Biochemist: Which surface does this nanobody cover on its target, a universal stress protein from Paenibacillus?

The target is: MLFTNILVAFDGSEPSSKALDKAIAFCREDASVKLHVLHIMNLRTMIIGEAMITPPANYEADLMKEAEEIAEEANRRTAGLPNAQAAVVYQGPPAKTILEYAKEQGCDLIVIGNRGHSGFTEMMLGSVSHNVAQHSPIPVLIVK

The starting binder is: EVQLVESGGGLVQAGGSLRLSCVASGITVGRHWIAWYRQPPGNERDWVATIGGRSLDYADSVKGRFTVSRDNAKNTLYLQMNSLEPEDTATYYCWDKNTQIWGQGTLVTVSS

Structure prediction before any mutation:
Amino acid sequence: MLFTNILVAFDGSEPSSKALDKAIAFCREDASVKLHVLHIMNLRTMIIGEAMITPPANYEADLMKEAEEIAEEANRRTAGLPNAQAAVVYQGPPAKTILEYAKEQGCDLIVIGNRGHSGFTEMMLGSVSHNVAQHSPIPVLIVK
Amino acid sequence: EVQLVESGGGLVQAGGSLRLSCVASGITVGRHWIAWYRQPPGNERDWVATIGGRSLDYADSVKGRFTVSRDNAKNTLYLQMNSLEPEDTATYYCWDKNTQIWGQGTLVTVSS
């Protein structure tokens, strides 16, 4: 078997859903393959003028709820796969967080979509996919 | 410490019913994705059903005959098995997807 410990970055977009489907196919071909599903939420410090302010009280709760819904979707898609761990949600810079999580979990493959929710054209890689492919010490499978 | 303890297994005649329980400690069943699996004698573990969030999914082989439910007050998952057939004979396990912990299993034997 080529890969034994796979990481998928998932954000609910169509490209990330295709990436997840591919990783699921690996898991179905070989029950010994472990699948990690990672969603990264983007929490930003608000700056207005030269002042830094805290976000409104419900801002973080809304972001957490959205992230939980994305993780739930991944869990539904992997419901019958004992080799797929429940999706985890991290906050941080997406590419760096993907690479660090892959290292921490000992992953031997990263599977990602060619773009996320951003408005990039179909002919260009998203900035996260490009950065991960450029800096990853392990194979990266970009799914179109 | 996370533990899952199955109970309710036993010997039942074909066509009968049985209700299995999975009592959890160290986790909250309502916040986790938990599944039932079964292992027929001499075979690999087969997926039976998964419950999590608002999702409830069953293997085709048990749809319409098996029902999963939760009692959050008792931190317990149930598997109601109706119209049992000899091929349902197996050790039944609950499994927590979030922690990847398995229970010890409970044996169900369905006689013809």

Structural biologist: It covers the target's helix from Glu72 to Thr78 and the following loop, Ala79 to Ala86. The binder's CDR1 and CDR2 lie mostly by the helix, while CDR3 and several framework aromatics meet the loop. All structures and outcomes here are computed predictions, with no experiment behind them. Each step makes one or more swaps in the binder and is compared with the reference, the best design so far.

Biochemist: The first step swaps Gly52 to Val and Ser55 to Asp in CDR2. The glycine grazes target Glu72, and the serine rests against target Arg76. What happens?

Structural biologist: Computed binding goes down sharply, so the start remains the reference. The variant has no reliable placement on the target. Valine may crowd a spot suited to glycine, but the two swaps cannot be separated.

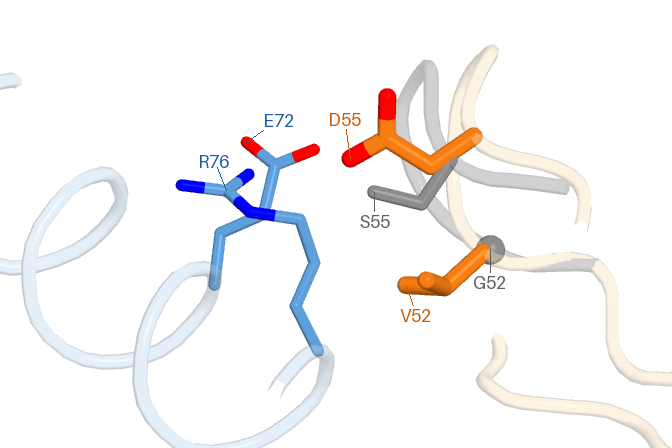
Gly52 to Val and Ser55 to Asp, laid onto the earlier pose near target Glu72 and Arg76, with old side chains gray, new ones orange and target residues blue. Here and below, any dashes link polar atoms that lie close in one sampled model; the description keeps to bonds found in a majority of the models.

Biochemist: In CDR3, binder Gln100 lies against target Gln85. What about Gln100 to Leu?

Structural biologist: That is predicted to stabilize the complex greatly, and it becomes the reference. Leucine keeps the contact and also reaches Lys34 on a target strand, probably fitting against the hydrocarbon parts of both side chains. Binder Lys97 additionally meets target Asn75, and binder Asn98 gains a backbone hydrogen bond to target Gln85.

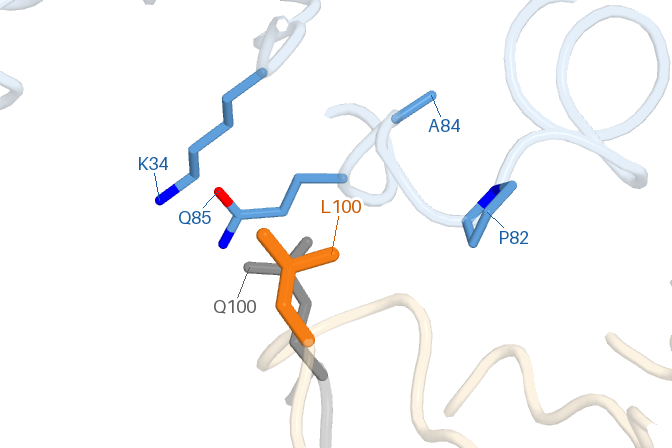
Gln100 to Leu, with target Lys34, Pro82, Ala84 and Gln85.

Biochemist: Binder Arg54 only brushes target Glu69 and Glu72. How does Arg54 to Lys fare?

Structural biologist: It is predicted to be tolerated, with no real change, and the reference keeps arginine. Lysine just skims target Glu72, so one loosely engaged positive side chain seems as good as the other.

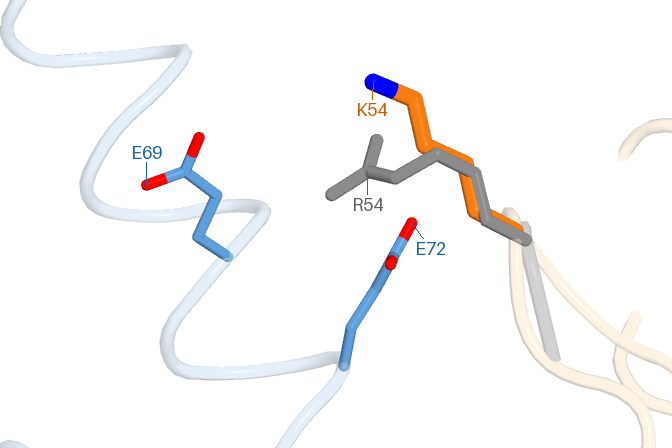
Arg54 to Lys, with target Glu69 and Glu72.

Biochemist: And Gly53 to Thr with Ser55 to Val? The glycine hardly reaches target Glu72, while the serine leans on target Arg76.

Structural biologist: The pair scores far below the reference. Threonine hydrogen-bonds to target Glu72 and valine still meets target Arg76, but binder Trp47 loses a hydrogen bond to the backbone of target Ala79. Perhaps the branched side chains shift how the binder sits.

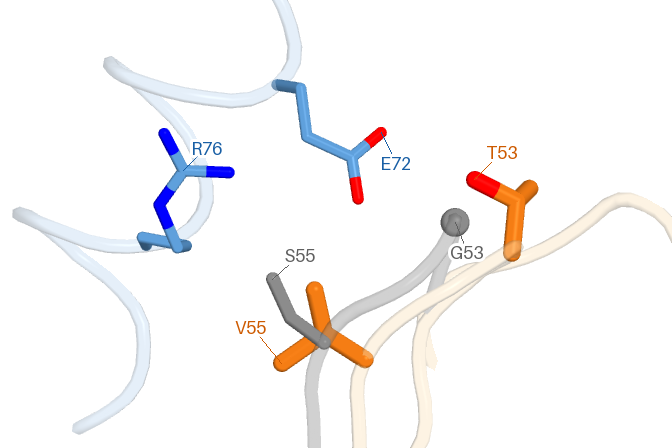
Gly53 to Thr and Ser55 to Val, with target Glu72 and Arg76.

Biochemist: Binder Leu100 sits against target Lys34 and Gln85. What does Leu100 to Asp do?

Structural biologist: It is predicted to be severely damaging, and no dependable pose emerges. Although aspartate could in principle pair with the lysine, this site apparently prefers nonpolar packing to a short, charged group. Leucine stays.

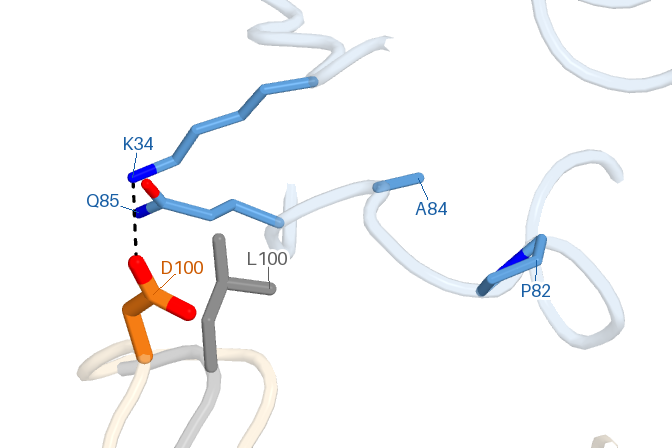
Leu100 to Asp, with target Lys34, Pro82, Ala84 and Gln85.

Biochemist: Next come Arg54 to Tyr and Lys97 to His. The arginine grazes the two target glutamates. The lysine lies along target Asn75, Thr78, Gln85 and Ala86, hydrogen-bonding to Thr78 and the backbones of Thr78, Ala84 and Ala86.

Structural biologist: This variant underperforms badly in silico. Histidine keeps many of those contacts, and target Glu72 gains hydrogen bonds from the tyrosine's backbone and binder Ser55. However, binder Trp47 and Thr50 both lose theirs to the backbone of target Ala79. That loss may matter, though neither swap can be blamed alone.

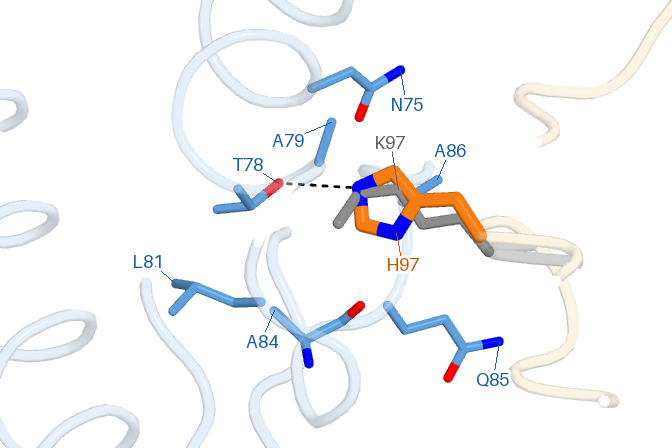
Lys97 to His, with target residues including Thr78, Ala79, Ala84 and Ala86.

Biochemist: What about Lys97 to Arg alone, starting from that same network?

Structural biologist: It is predicted to destabilize the complex strongly, leaving no trustworthy pose. Positive charge is evidently not enough. Lysine's small ammonium tip probably fits among the target's backbone carbonyls where a broad guanidinium group cannot.

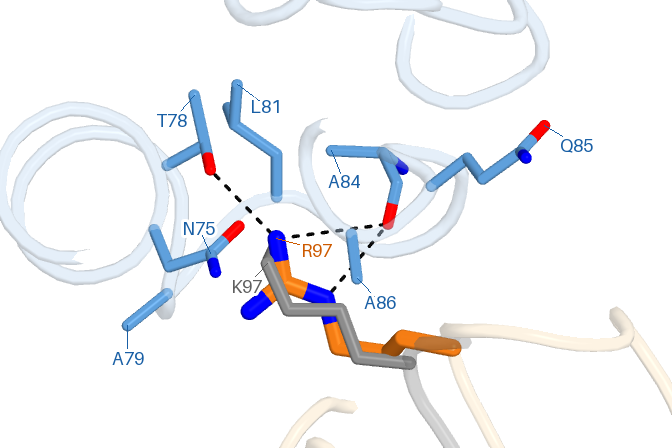
Lys97 to Arg, with target residues including Thr78, Leu81, Ala84 and Ala86.

Biochemist: Binder Ser55 contacts target Arg76, and binder Asp57 skims target Ala79. How do Ser55 to Thr and Asp57 to Pro do together?

Structural biologist: Computed binding holds about level, and neither swap is kept. Each new residue touches the target much as its predecessor does, which may be why little changes.

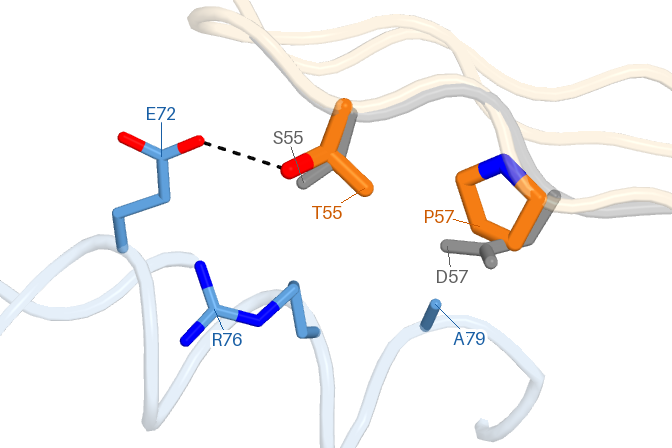
Ser55 to Thr and Asp57 to Pro, with target Glu72, Arg76 and Ala79.

Biochemist: Back at the fringe of target Glu69 and Glu72, what comes of Arg54 to Phe?

Structural biologist: It scores below the reference. The ring settles against target Glu72, but an uncharged aromatic probably suits this acidic patch less than a positive side chain does.

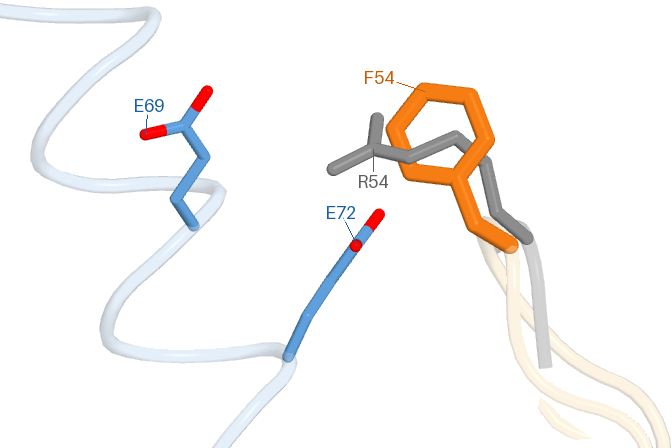
Arg54 to Phe, with target Glu69 and Glu72.

Biochemist: In CDR1, binder Trp33 spans Glu72, Asn75 and Arg76 of the target helix. What about Trp33 to Phe?

Structural biologist: Computed binding goes down steeply. Phenylalanine retains target Glu72 and Asn75 but loses Arg76, suggesting that the larger indole is needed to cover this stretch.

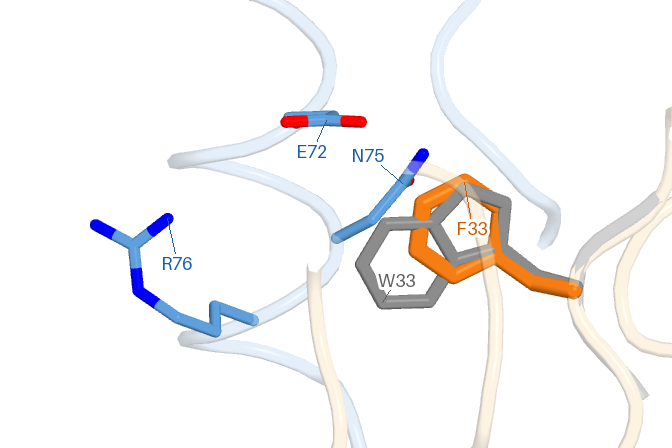
Trp33 to Phe, with target Glu72, Asn75 and Arg76.

Biochemist: Another step combines Arg54 to Lys with Trp95 to Phe. The arginine brushes the target glutamates, and the CDR3 tryptophan rests on target Pro82.

Structural biologist: The pair outperforms the reference in silico, and both swaps carry forward. Phenylalanine still covers the proline. Target Glu72 gains hydrogen bonds from the backbone of binder Lys54 and from both backbone and side chain of binder Ser55. Binder Lys97 picks up target Ala79, while losing its packing against target Asn75 and Thr78 and a hydrogen bond to the latter. Since Arg54 to Lys alone is neutral, the smaller ring may let the binder settle differently, but it could need the lysine too.

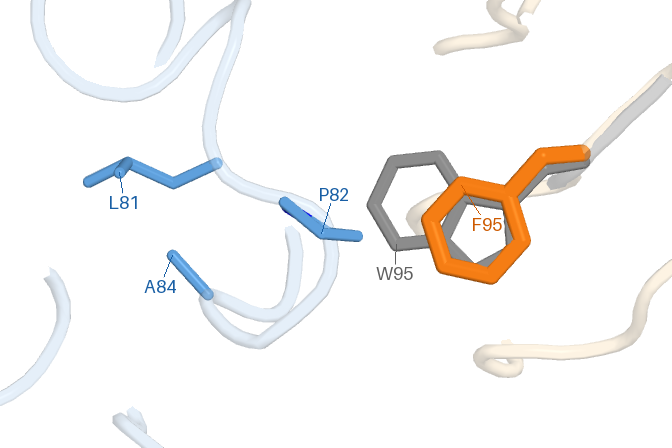
Trp95 to Phe, with target Leu81, Pro82 and Ala84.

Biochemist: Binder Asn98 touches target Ala86, and its backbone hydrogen-bonds to target Gln85. What follows from Asn98 to Asp?

Structural biologist: The swap is predicted to be damaging. Both contacts persist, so they do not explain the drop; the added negative charge is a possible cause.

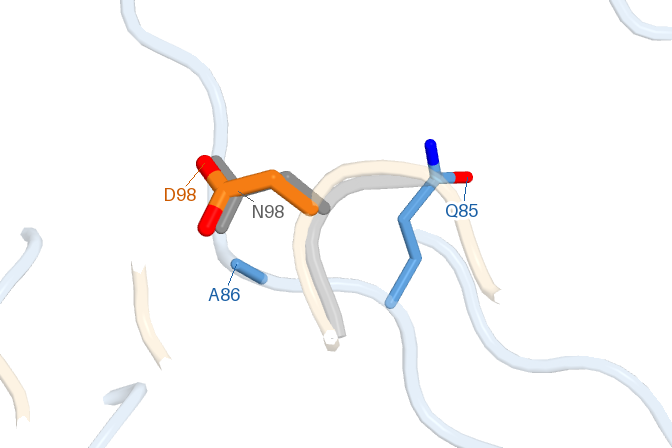
Asn98 to Asp, with target Gln85 and Ala86.

Biochemist: And Asn98 to His, from the same contacts?

Structural biologist: It also scores below the reference, again with no change in contacts to account for it. Negative charge cannot explain both results, so the small, neutral amide may simply fit best.

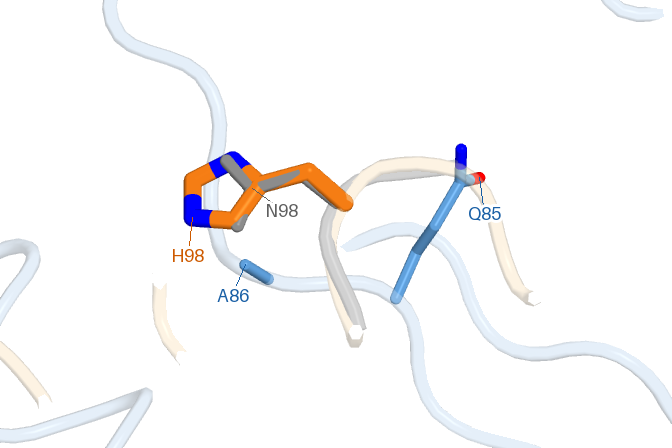
Asn98 to His, with target Gln85 and Ala86.

Biochemist: What about Gly52 to Pro with Asp57 to Glu? The glycine has marginal contact with target Glu72, as does the aspartate with target Arg76 and Ala79.

Structural biologist: Together they are predicted to destabilize the complex greatly. Glutamate lies more fully against target Arg76 and Ala79, but proline makes no lasting contact, and binder Lys54 and Ser55 lose their hydrogen bonds to target Glu72. Proline may distort CDR2, although its effect is not isolated.

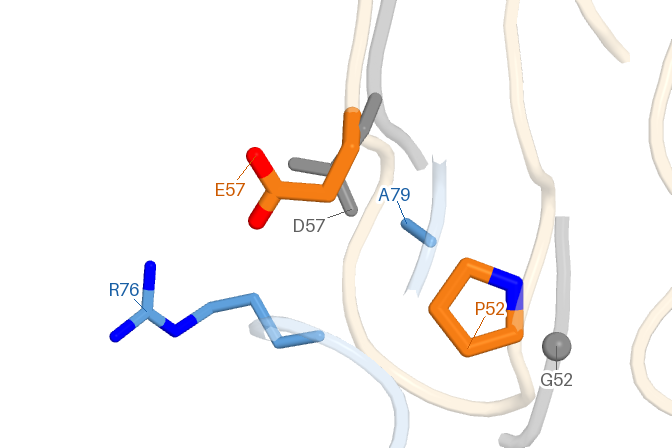
Gly52 to Pro and Asp57 to Glu, with target Arg76 and Ala79.

Biochemist: From that same light touch on target Arg76 and Ala79, how does Asp57 to Leu fare?

Structural biologist: It is predicted to be advantageous and becomes the reference. Leucine nestles against both residues, plausibly matching the alanine's methyl group and the arginine's hydrocarbon stem.

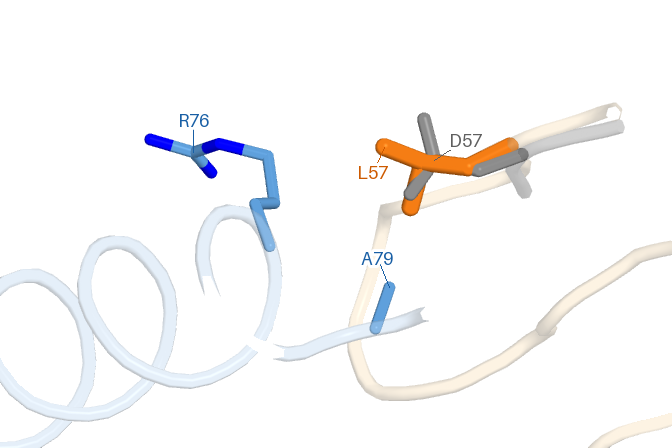
Asp57 to Leu, with target Arg76 and Ala79.

Biochemist: Which design comes out best overall?

Structural biologist: The one carrying Arg54 to Lys, Asp57 to Leu, Trp95 to Phe and Gln100 to Leu. Its computed binding is far above that of the start, and its interface is modelled with confidence.

Its sequence is: EVQLVESGGGLVQAGGSLRLSCVASGITVGRHWIAWYRQPPGNERDWVATIGGKSLLYADSVKGRFTVSRDNAKNTLYLQMNSLEPEDTATYYCFDKNTLIWGQGTLVTVSS

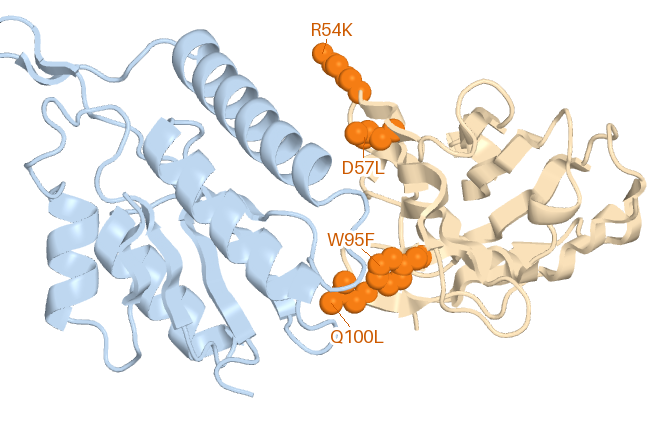
The final complex, with the target pale blue, the binder pale orange and side chains that differ from the start as orange spheres.

Biochemist: So what does this target want from a binder?

Structural biologist: The predictions favor hydrogen bonds to the target's exposed backbone, surrounded by close packing. Binder Lys97 bonds to the main chain of target Thr78, Leu81, Ala84 and Ala86, while binder Trp47 and Thr50 hold that of target Ala79. Aromatics supply much of the packing: binder Trp33 across the helix, and binder Tyr37, Phe95 and Trp102 around target Pro82.

They also favor leucine at binder positions 100 and 57, against target Lys34 and Gln85 on one side and target Arg76 and Ala79 on the other. The binder does best with a positive residue at 54, a small hydroxyl-bearing one at 55 and asparagine at 98.

They argue against arginine at binder position 97, phenylalanine at 33 or 54, and aspartate at 100. Binder Gly52 and Gly53 also look safest left alone, although that evidence comes only from paired swaps.